# Shaping an antibody to a putative Se/S carrier protein

The surface this antibody covers is a helix and its neighbouring strands, where acidic side chains surround a small hydrophobic patch. It belongs to a putative Se/S carrier protein-like domain-containing protein from a Fermentibacteria bacterium. Nothing here is measured: all structures and outcomes are computed predictions.

Target sequence: MADHLYMIFKSMTHVLSAERTARKSGIFCRMVPIPREISTDCGMCISVKTQDGPAFLDAVKEKGLEPERVEEHEGSGPKSRCYYS

Starting antibody Fv: VH: QVQLVQSGAEVKETGESLNISCKVSGNSLKYYYISWVRQMPGNGLEWMGRILLEFGVTNYRPSFQGHVTISADKSTSTAYLQWRSLKASDTAMYYCARPSYYDGGGGRSYLSFDIWGQGTMVTVSS VL: EIVMTQSPLTLPVTPGAPASISCRSSQSLVDSRGDNYLDWYLQKPGQSPQLLIYLASNRASGVPDRFSGSGSGTDFTLKISRVEAEDVGVYYCMQNFNLTDFGQGTRLEIK

Predicted starting complex, target first:
Amino acid sequence: MADHLYMIFKSMTHVLSAERTARKSGIFCRMVPIPREISTDCGMCISVKTQDGPAFLDAVKEKGLEPERVEEHEGSGPKSRCYYS
Amino acid sequence: QVQLVQSGAEVKETGESLNISCKVSGNSLKYYYISWVRQMPGNGLEWMGRILLEFGVTNYRPSFQGHVTISADKSTSTAYLQWRSLKASDTAMYYCARPSYYDGGGGRSYLSFDIWGQGTMVTVSS
Amino acid sequence: EIVMTQSPLTLPVTPGAPASISCRSSQSLVDSRGDNYLDWYLQKPGQSPQLLIYLASNRASGVPDRFSGSGSGTDFTLKISRVEAEDVGVYYCMQNFNLTDFGQGTRLEIK
């Protein structure tokens, strides 16, 4: 059962900005690897609980940010990581 | 003055398909969930699932997963609840509700159902 | 899934008297900031539900101040200081901490 949303942004710069913005707004979130089911490339996205999805999205919108894709997922993030530099 | 306007009452037979709708009007929020809530005759409220309308992402109560489909058309701000094959036990009142509210100043989020549709009565006869 | 248990299931009340409804959750509803994700709703006869209390203790807009909510963690209470005829209906607690679950409802009746 999916209890988290993965917020997928177009660049790492956007991910870092979104995470910072959300934390300043008091929204708990975690930077996690993008699951292989979603992307074959190694990258990072933001995991938030489903209940915080709209609040996260509104907060980053105030900074001109919007994820390009939102996916549901079970748990706070994938257990495996990519082995890039 | 946000309103959730649901499609009209339905009288169906078992095995038929059905699609009921919930149109959101007057909404100023870009990002919001719409939830579907079932109330069987003489019974309490049951949350069925929700959709984040802008992205089409759904969350289902496990007991409803695979039995109904929640979808949306963001261009018309309309959420849908769909059955491929109705059962007599699907006879119920169905509500949609907007479970999104922020106090604006504290970083709080909560998904309280502050706006409800008028309900769609679905009657399924064998 | 979080089991929400209300008591009593039926509550007959003399007009003007106080009323109290209990709601218990199978898991804690408090987050790391101390917010309790517990709402109270009223469904009057023939109507859609309406929000009364959000985040355990905050009255929704337009709700009279005779309604108050309290509690934390797993035990929550809705109180009506002076019951009026218009308060008749079914009261539901609802958790919104992890997805959503309703209590079974408490029917308030005027005797």

Binder residues carry H: for the heavy chain or L: for the light chain, while target residues have no prefix. Numbering runs sequentially along each chain rather than following an antibody scheme. Each trial modifies the best design so far and is compared with it.

## Trial 1

True or false: H:K30A + H:F55A is predicted to bind less tightly than the starting design.

Result: True, by a wide margin. H:Lys30, in CDR-H1, forms a salt bridge with Glu66 that alanine cannot make. H:Phe55, in CDR-H2, lies against Leu57, Glu66, Pro67 and Val70, whereas alanine reaches only Val70. Either loss could be responsible, and both swaps are dropped.

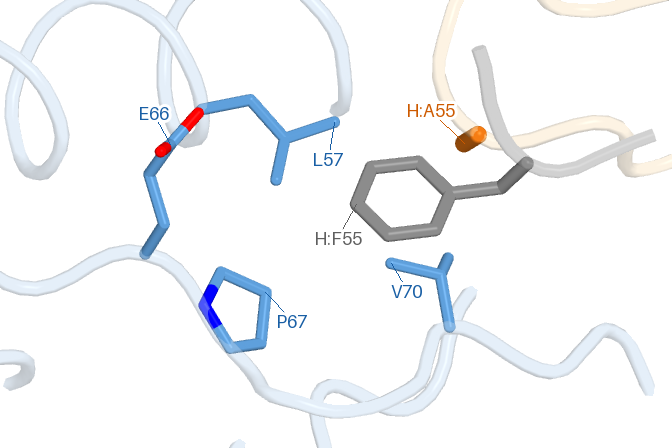
H:F55A beside Leu57, Glu66, Pro67 and Val70, with the old side chain gray, the new one orange and target residues blue. Only one of the repeated predictions is pictured each time, with dashes for its possible hydrogen bonds; the text follows the consensus of the predictions, so the two can differ.

## Trial 2

Does L:N98S + L:L99Q weaken or strengthen predicted binding?

Result: It strengthens it, and both CDR-L3 swaps are carried forward. L:Asn98 only grazes Asp3, while serine hydrogen-bonds to the Met1 backbone. L:Leu99 rests on Met1, while glutamine uses its own backbone to hydrogen-bond with Asp3. H:Arg50 also trades a hydrogen bond to Thr50 for salt bridges with Asp3 and Glu72. Better polar pairing plausibly explains the gain, though neither swap is tested alone.

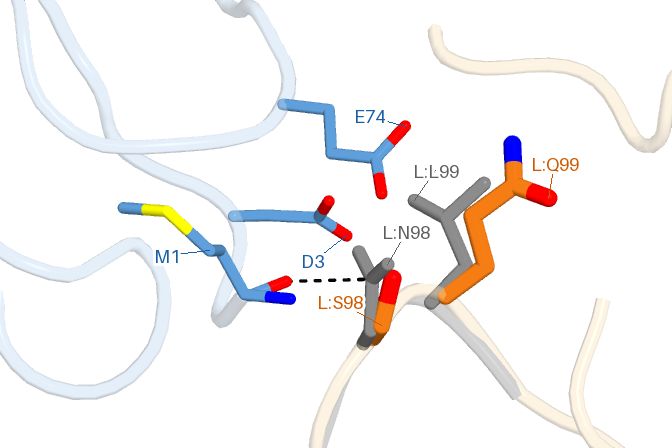
L:N98S + L:L99Q near Met1, Asp3 and Glu74, with the old binder overlaid on the new pose.

## Trial 3

Is H:R108K predicted to give a stronger binder, a weaker binder or no change?

Result: A much weaker binder, so arginine stays. H:Arg108, in CDR-H3, only brushes Asp52, and lysine makes no lasting contact. The binder shifts and L:Ser98 loses its hydrogen bond to Met1. The slight original contact does not explain so large a penalty for a swap that preserves charge.

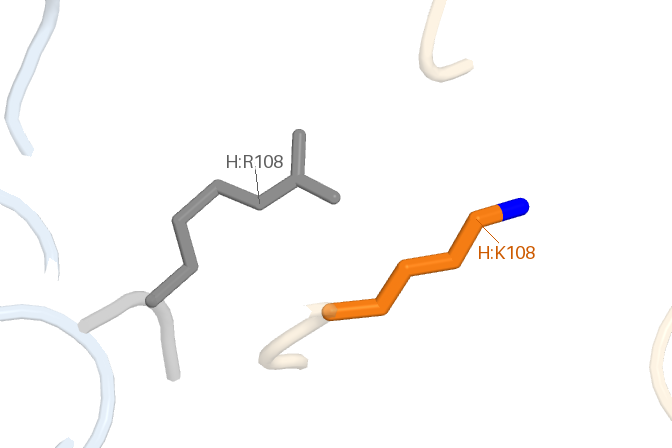
H:R108K, with the old binder overlaid on the new pose and no target residue close enough to draw.

## Trial 4

True or false: H:Y31I + H:R50I + H:G107E lowers predicted affinity.

Result: True, sharply, and the set is discarded. The variant has no reliable placement on the target, so only the old contacts offer clues. H:Tyr31 covers Pro54, Leu57, Asp58 and Lys61 and hydrogen-bonds to Glu66. H:Arg50 pairs with Asp3 and Glu72, and H:Gly107 shares a backbone hydrogen bond with Gly26. Isoleucine supplies neither a hydroxyl nor a charge, but the blame cannot be divided.

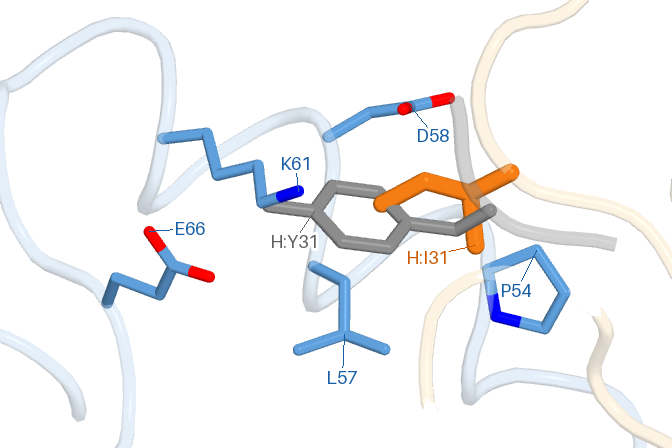
H:Y31I beside Pro54, Leu57, Asp58, Lys61 and Glu66.

## Trial 5

Does H:L111W weaken or strengthen modelled binding?

Result: It weakens it greatly, so leucine stays. Both side chains rest against Gln51 from CDR-H3, but with tryptophan the binder moves and H:Tyr33 loses its hydrogen bond to the Thr50 backbone. The larger ring may not fit without displacing its neighbours.

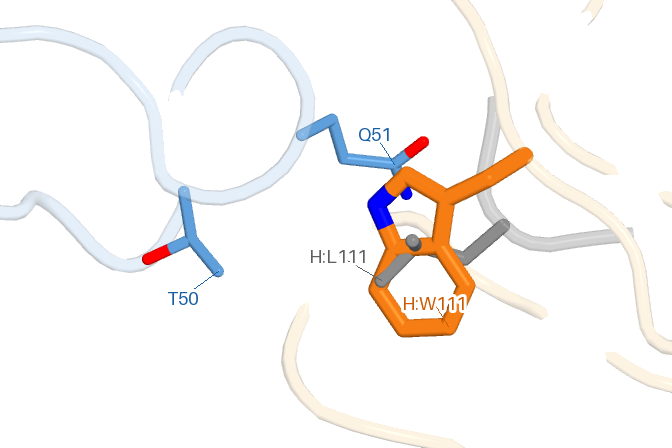
H:L111W beside Thr50 and Gln51.

## Trial 6

Sort H:Y31L by its predicted effect: stronger binder, weaker binder or no change?

Result: A far weaker binder, and the swap is dropped. Of tyrosine's partners along the helix, leucine keeps only Leu57, and it cannot hydrogen-bond to Glu66. The H:Lys30 salt bridge and the H:Tyr33 hydrogen bond also disappear, although L:Arg33 gains a salt bridge with Asp52. Hydrophobicity alone seems insufficient here.

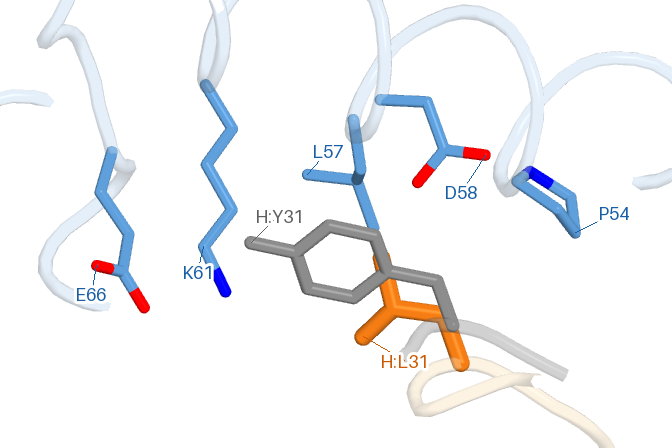
H:Y31L among Pro54, Leu57, Asp58, Lys61 and Glu66.

## Trial 7

True or false: H:L111R is expected to bind less tightly than the best design so far.

Result: True, much less tightly, and leucine stays. Instead of meeting Gln51, arginine forms a salt bridge with Glu66 and lies against Glu68, with the antibody docked differently. Like tryptophan, it may be too large for the original site. A new salt bridge need not mean a better interface.

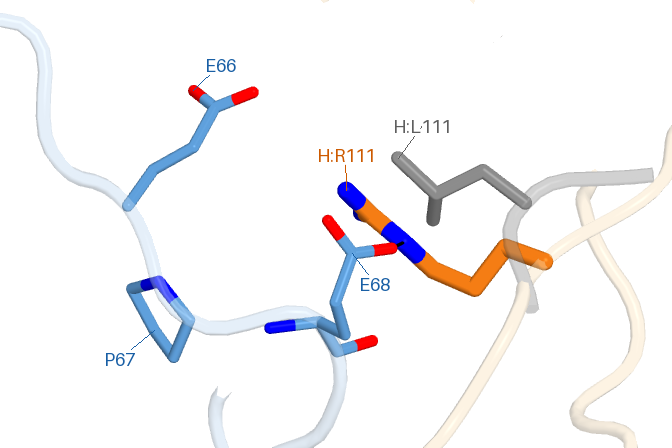
H:L111R near Glu66, Pro67 and Glu68, with the old binder overlaid on the new pose.

## Trial 8

Does H:Y110R + L:Q99W weaken or strengthen predicted binding?

Result: It weakens it, and neither swap is kept. H:Tyr110 skims Gln51, while arginine finds no stable partner. Tryptophan at L:99 lies against Ala2 and Asp3 but lacks the backbone hydrogen bond seen with glutamine. H:Arg50 loses its salt bridges to Asp3 and Glu72, which the added packing apparently cannot offset.

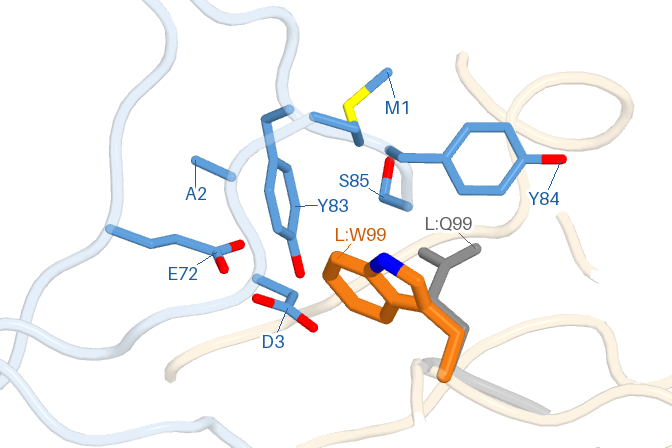
L:Q99W near Met1, Ala2, Asp3 and Glu72, with the old binder overlaid on the new pose.

## Trial 9

Where does the prediction place H:Y31E + L:F97Y: stronger, weaker or unchanged?

Result: Far weaker, so both are set aside. Glutamate at H:31 holds none of tyrosine's contacts, perhaps because it is repelled by Asp58 and Glu66. H:Lys30 switches from Glu66 to Asp58. At L:97, faint contact with Ala2 and Asp3 becomes firmer packing against Met1 and Ala2. Trial 6 makes H:31 the likelier cause, without proving it.

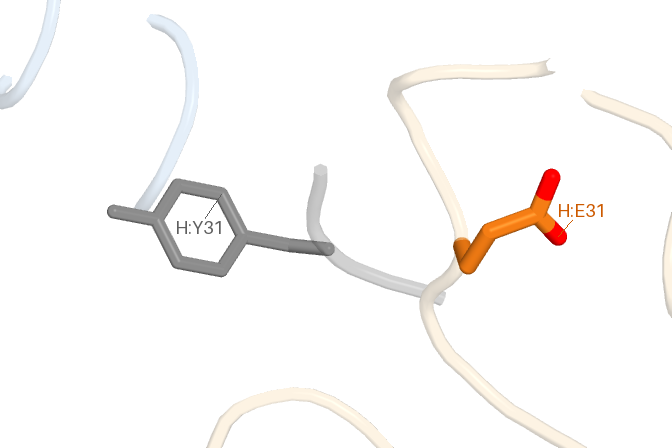
H:Y31E, with the old binder overlaid on the new pose and no target residue near enough to show.

## Trial 10

True or false: H:F55E + L:S98D loosens predicted binding.

Result: True, severely; no dependable complex emerges and the pair is dropped. Glutamate replaces the ring covering Leu57, Pro67 and Val70, while aspartate replaces the serine bonded to Met1. Both add negative charge near acidic target residues, Glu66 and Asp3 respectively, so repulsion is plausible at either site.

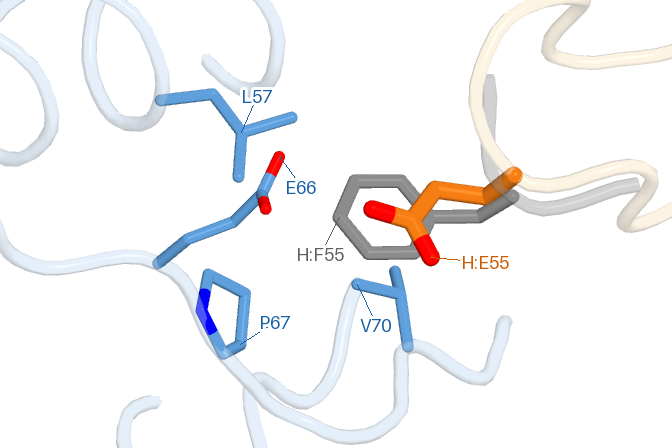
H:F55E near Leu57, Glu66, Pro67 and Val70, with the variant overlaid on the earlier pose.

## Trial 11

Does H:F55Y weaken or strengthen computed binding?

Result: It strengthens it, and tyrosine is carried forward. The ring still covers Leu57, Pro67 and Val70, now touches Arg69 instead of Glu66, and gains a hydrogen bond to the Pro67 backbone. H:Glu54 also no longer sits close to the like-charged Glu66. The hydroxyl seems to add a polar anchor while preserving the hydrophobic fit.

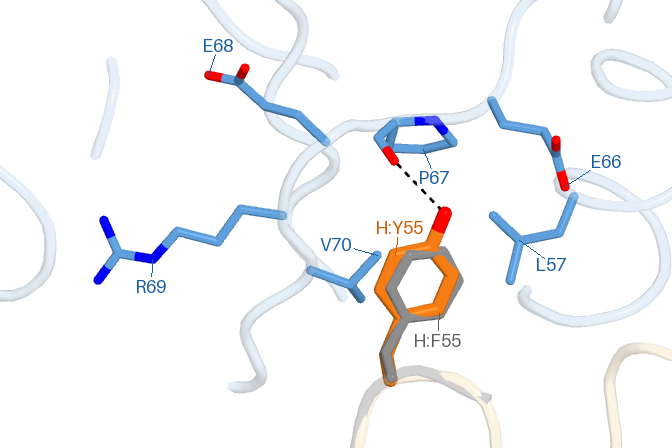
H:F55Y beside Leu57, Glu66, Pro67, Glu68, Arg69 and Val70.

## Trial 12

Is H:Y55R predicted to be a stronger binder, a weaker binder or about the same?

Result: A much weaker binder, with no trustworthy docking, so tyrosine stays. Arginine might seem suited to the nearby glutamates, but it removes the ring that covers Leu57, Pro67 and Val70. This pocket appears to favor an aromatic surface over charge of either sign.

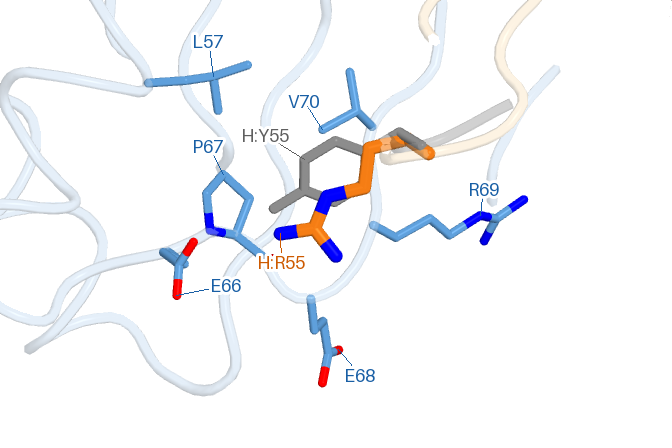
H:Y55R near Leu57, Pro67, Arg69 and Val70, with the variant overlaid on the earlier pose.

## Trial 13

True or false: H:G106S + H:G107I + H:Y110E reduces predicted affinity.

Result: True, heavily; the binding position becomes uncertain and the set is discarded. Beforehand these CDR-H3 residues make only glancing contacts: H:Gly106 with Gly26, H:Gly107 with Ser25, Ile27 and Asp52, and H:Tyr110 with Gln51. Those contacts explain little. Replacing glycines may restrict the loop, or glutamate may repel Asp52.

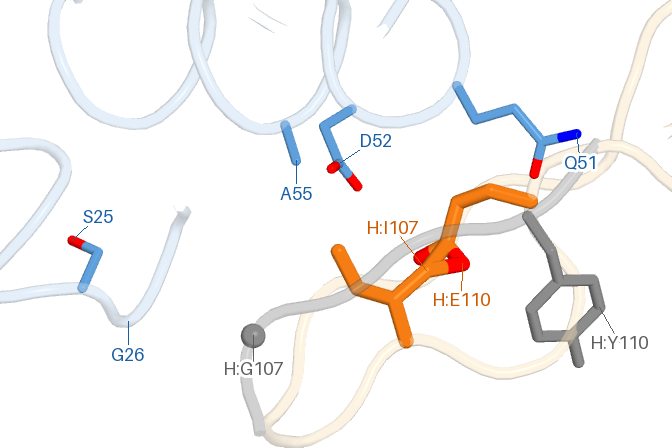
H:G107I and H:Y110E near Ser25, Gly26, Gln51, Asp52 and Ala55, with the variant overlaid on the earlier pose.

## Trial 14

Does H:Y55F + H:V57I + H:G106R weaken or strengthen modelled binding?

Result: It weakens it, and none is kept. Phenylalanine gives up the hydrogen bond to Pro67, and H:Glu54 again approaches Glu66. H:Val57 touches Val70, Glu71 and Glu72, but isoleucine keeps only Val70. Arginine at H:106, like glycine, merely skims the target around Gly26. Reversing trial 11 probably accounts for some of the decline.

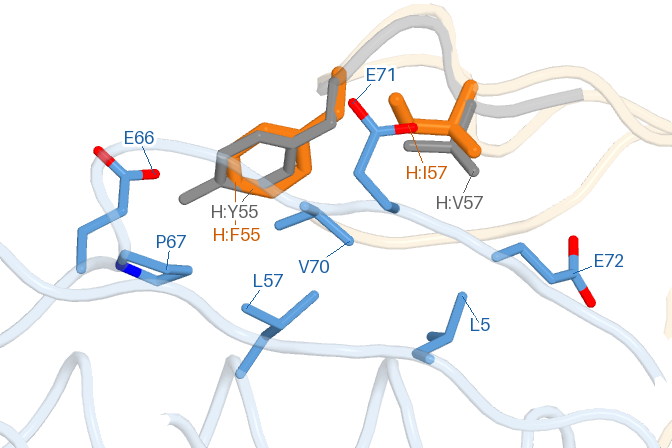
H:Y55F and H:V57I near Leu57, Glu66, Pro67, Val70, Glu71 and Glu72.

## Trial 15

Sort H:Y31R by predicted affinity: stronger, weaker or unchanged?

Result: Far weaker, so tyrosine stays. Arginine keeps contact with Leu57 and Lys61 and forms a salt bridge with Asp58, but it brings positive charge close to Lys61 and gives up Pro54 and Glu66. H:Lys30 loses its salt bridge, and H:Tyr55 redirects its hydrogen bond from Pro67 to Glu66. This mixed-charge patch seems to suit a neutral, polar ring.

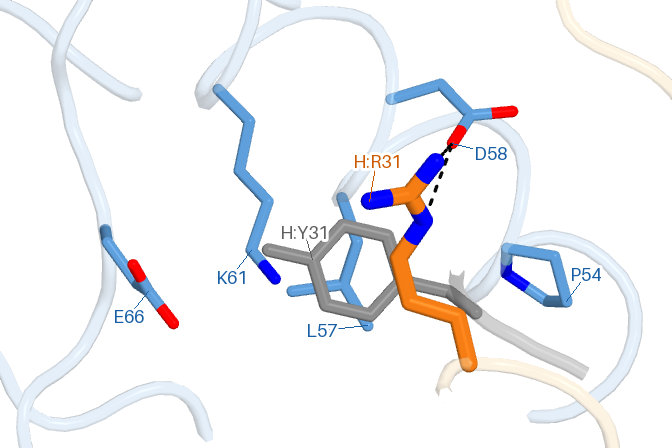
H:Y31R among Pro54, Leu57, Asp58, Lys61 and Glu66.

## Trial 16

True or false: H:L53V + H:V57A + H:Y110A is predicted to bind less tightly than the best design so far.

Result: False; it is predicted to bind more tightly, and all three swaps are kept. H:53 has no lasting target contact before or after. H:Ala57 retains only Glu71 among valine's partners. H:Ala110 settles against Gln51 and Pro54, where tyrosine only skimmed Gln51, and H:Leu111 now reaches Thr50. Less bulk may let CDR-H3 sit closer, though no swap can be credited alone.

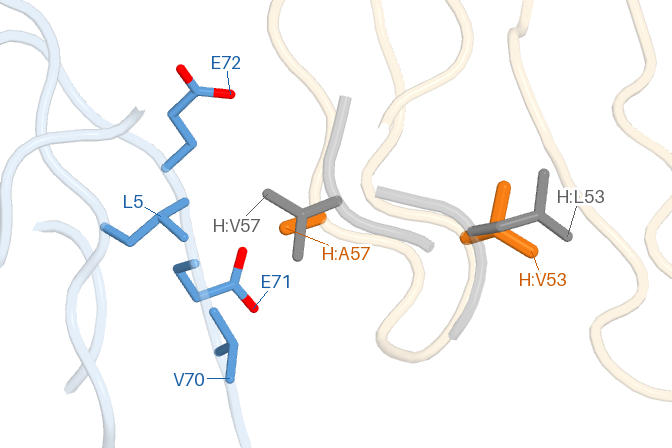
H:L53V and H:V57A, shown with Leu5, Val70, Glu71 and Glu72.

## The best design overall

The design from trial 16 is the best, with a confidently modelled interface and far better predicted binding than the start. It carries H:L53V + H:F55Y + H:V57A + H:Y110A + L:N98S + L:L99Q.

Final sequence: VH: QVQLVQSGAEVKETGESLNISCKVSGNSLKYYYISWVRQMPGNGLEWMGRILVEYGATNYRPSFQGHVTISADKSTSTAYLQWRSLKASDTAMYYCARPSYYDGGGGRSALSFDIWGQGTMVTVSS VL: EIVMTQSPLTLPVTPGAPASISCRSSQSLVDSRGDNYLDWYLQKPGQSPQLLIYLASNRASGVPDRFSGSGSGTDFTLKISRVEAEDVGVYYCMQNFSQTDFGQGTRLEIK

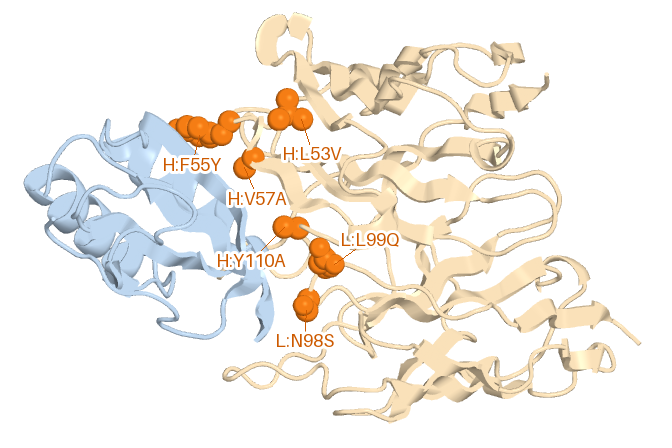
The final complex, with the target pale blue, the binder pale orange and side chains that differ from the start as orange spheres.

## What this target wants

The predictions favor tyrosine at H:31 and H:55. The first spans the helix from Pro54 to Lys61 and hydrogen-bonds to Glu66; the second covers Leu57, Pro67 and Val70 and bonds to the Pro67 backbone. Each pairs a broad ring with a hydroxyl that finds a partner.

The favored design places positive charge against acids, with H:Lys30 at Glu66 and H:Arg50 at Asp3 and Glu72, although neither position is tested alone. Neutral polar residues at L:98 and L:99 accompany hydrogen bonding to the target's N-terminus. Near Thr50 and Gln51, the predictions favor leucine at H:111, with H:Tyr33 bonded to the target backbone. Smaller side chains at H:53, H:57 and H:110 help as a group, and arginine is preferred to lysine at H:108 for reasons that remain unclear.

They argue against aliphatic or charged replacements for the tyrosines at H:31 and H:55, and against extra bulk at H:111. Every variant that adds an acidic residue also fares badly, though always alongside other swaps. Even on this acidic surface, an added arginine is no dependable route to tighter predicted binding.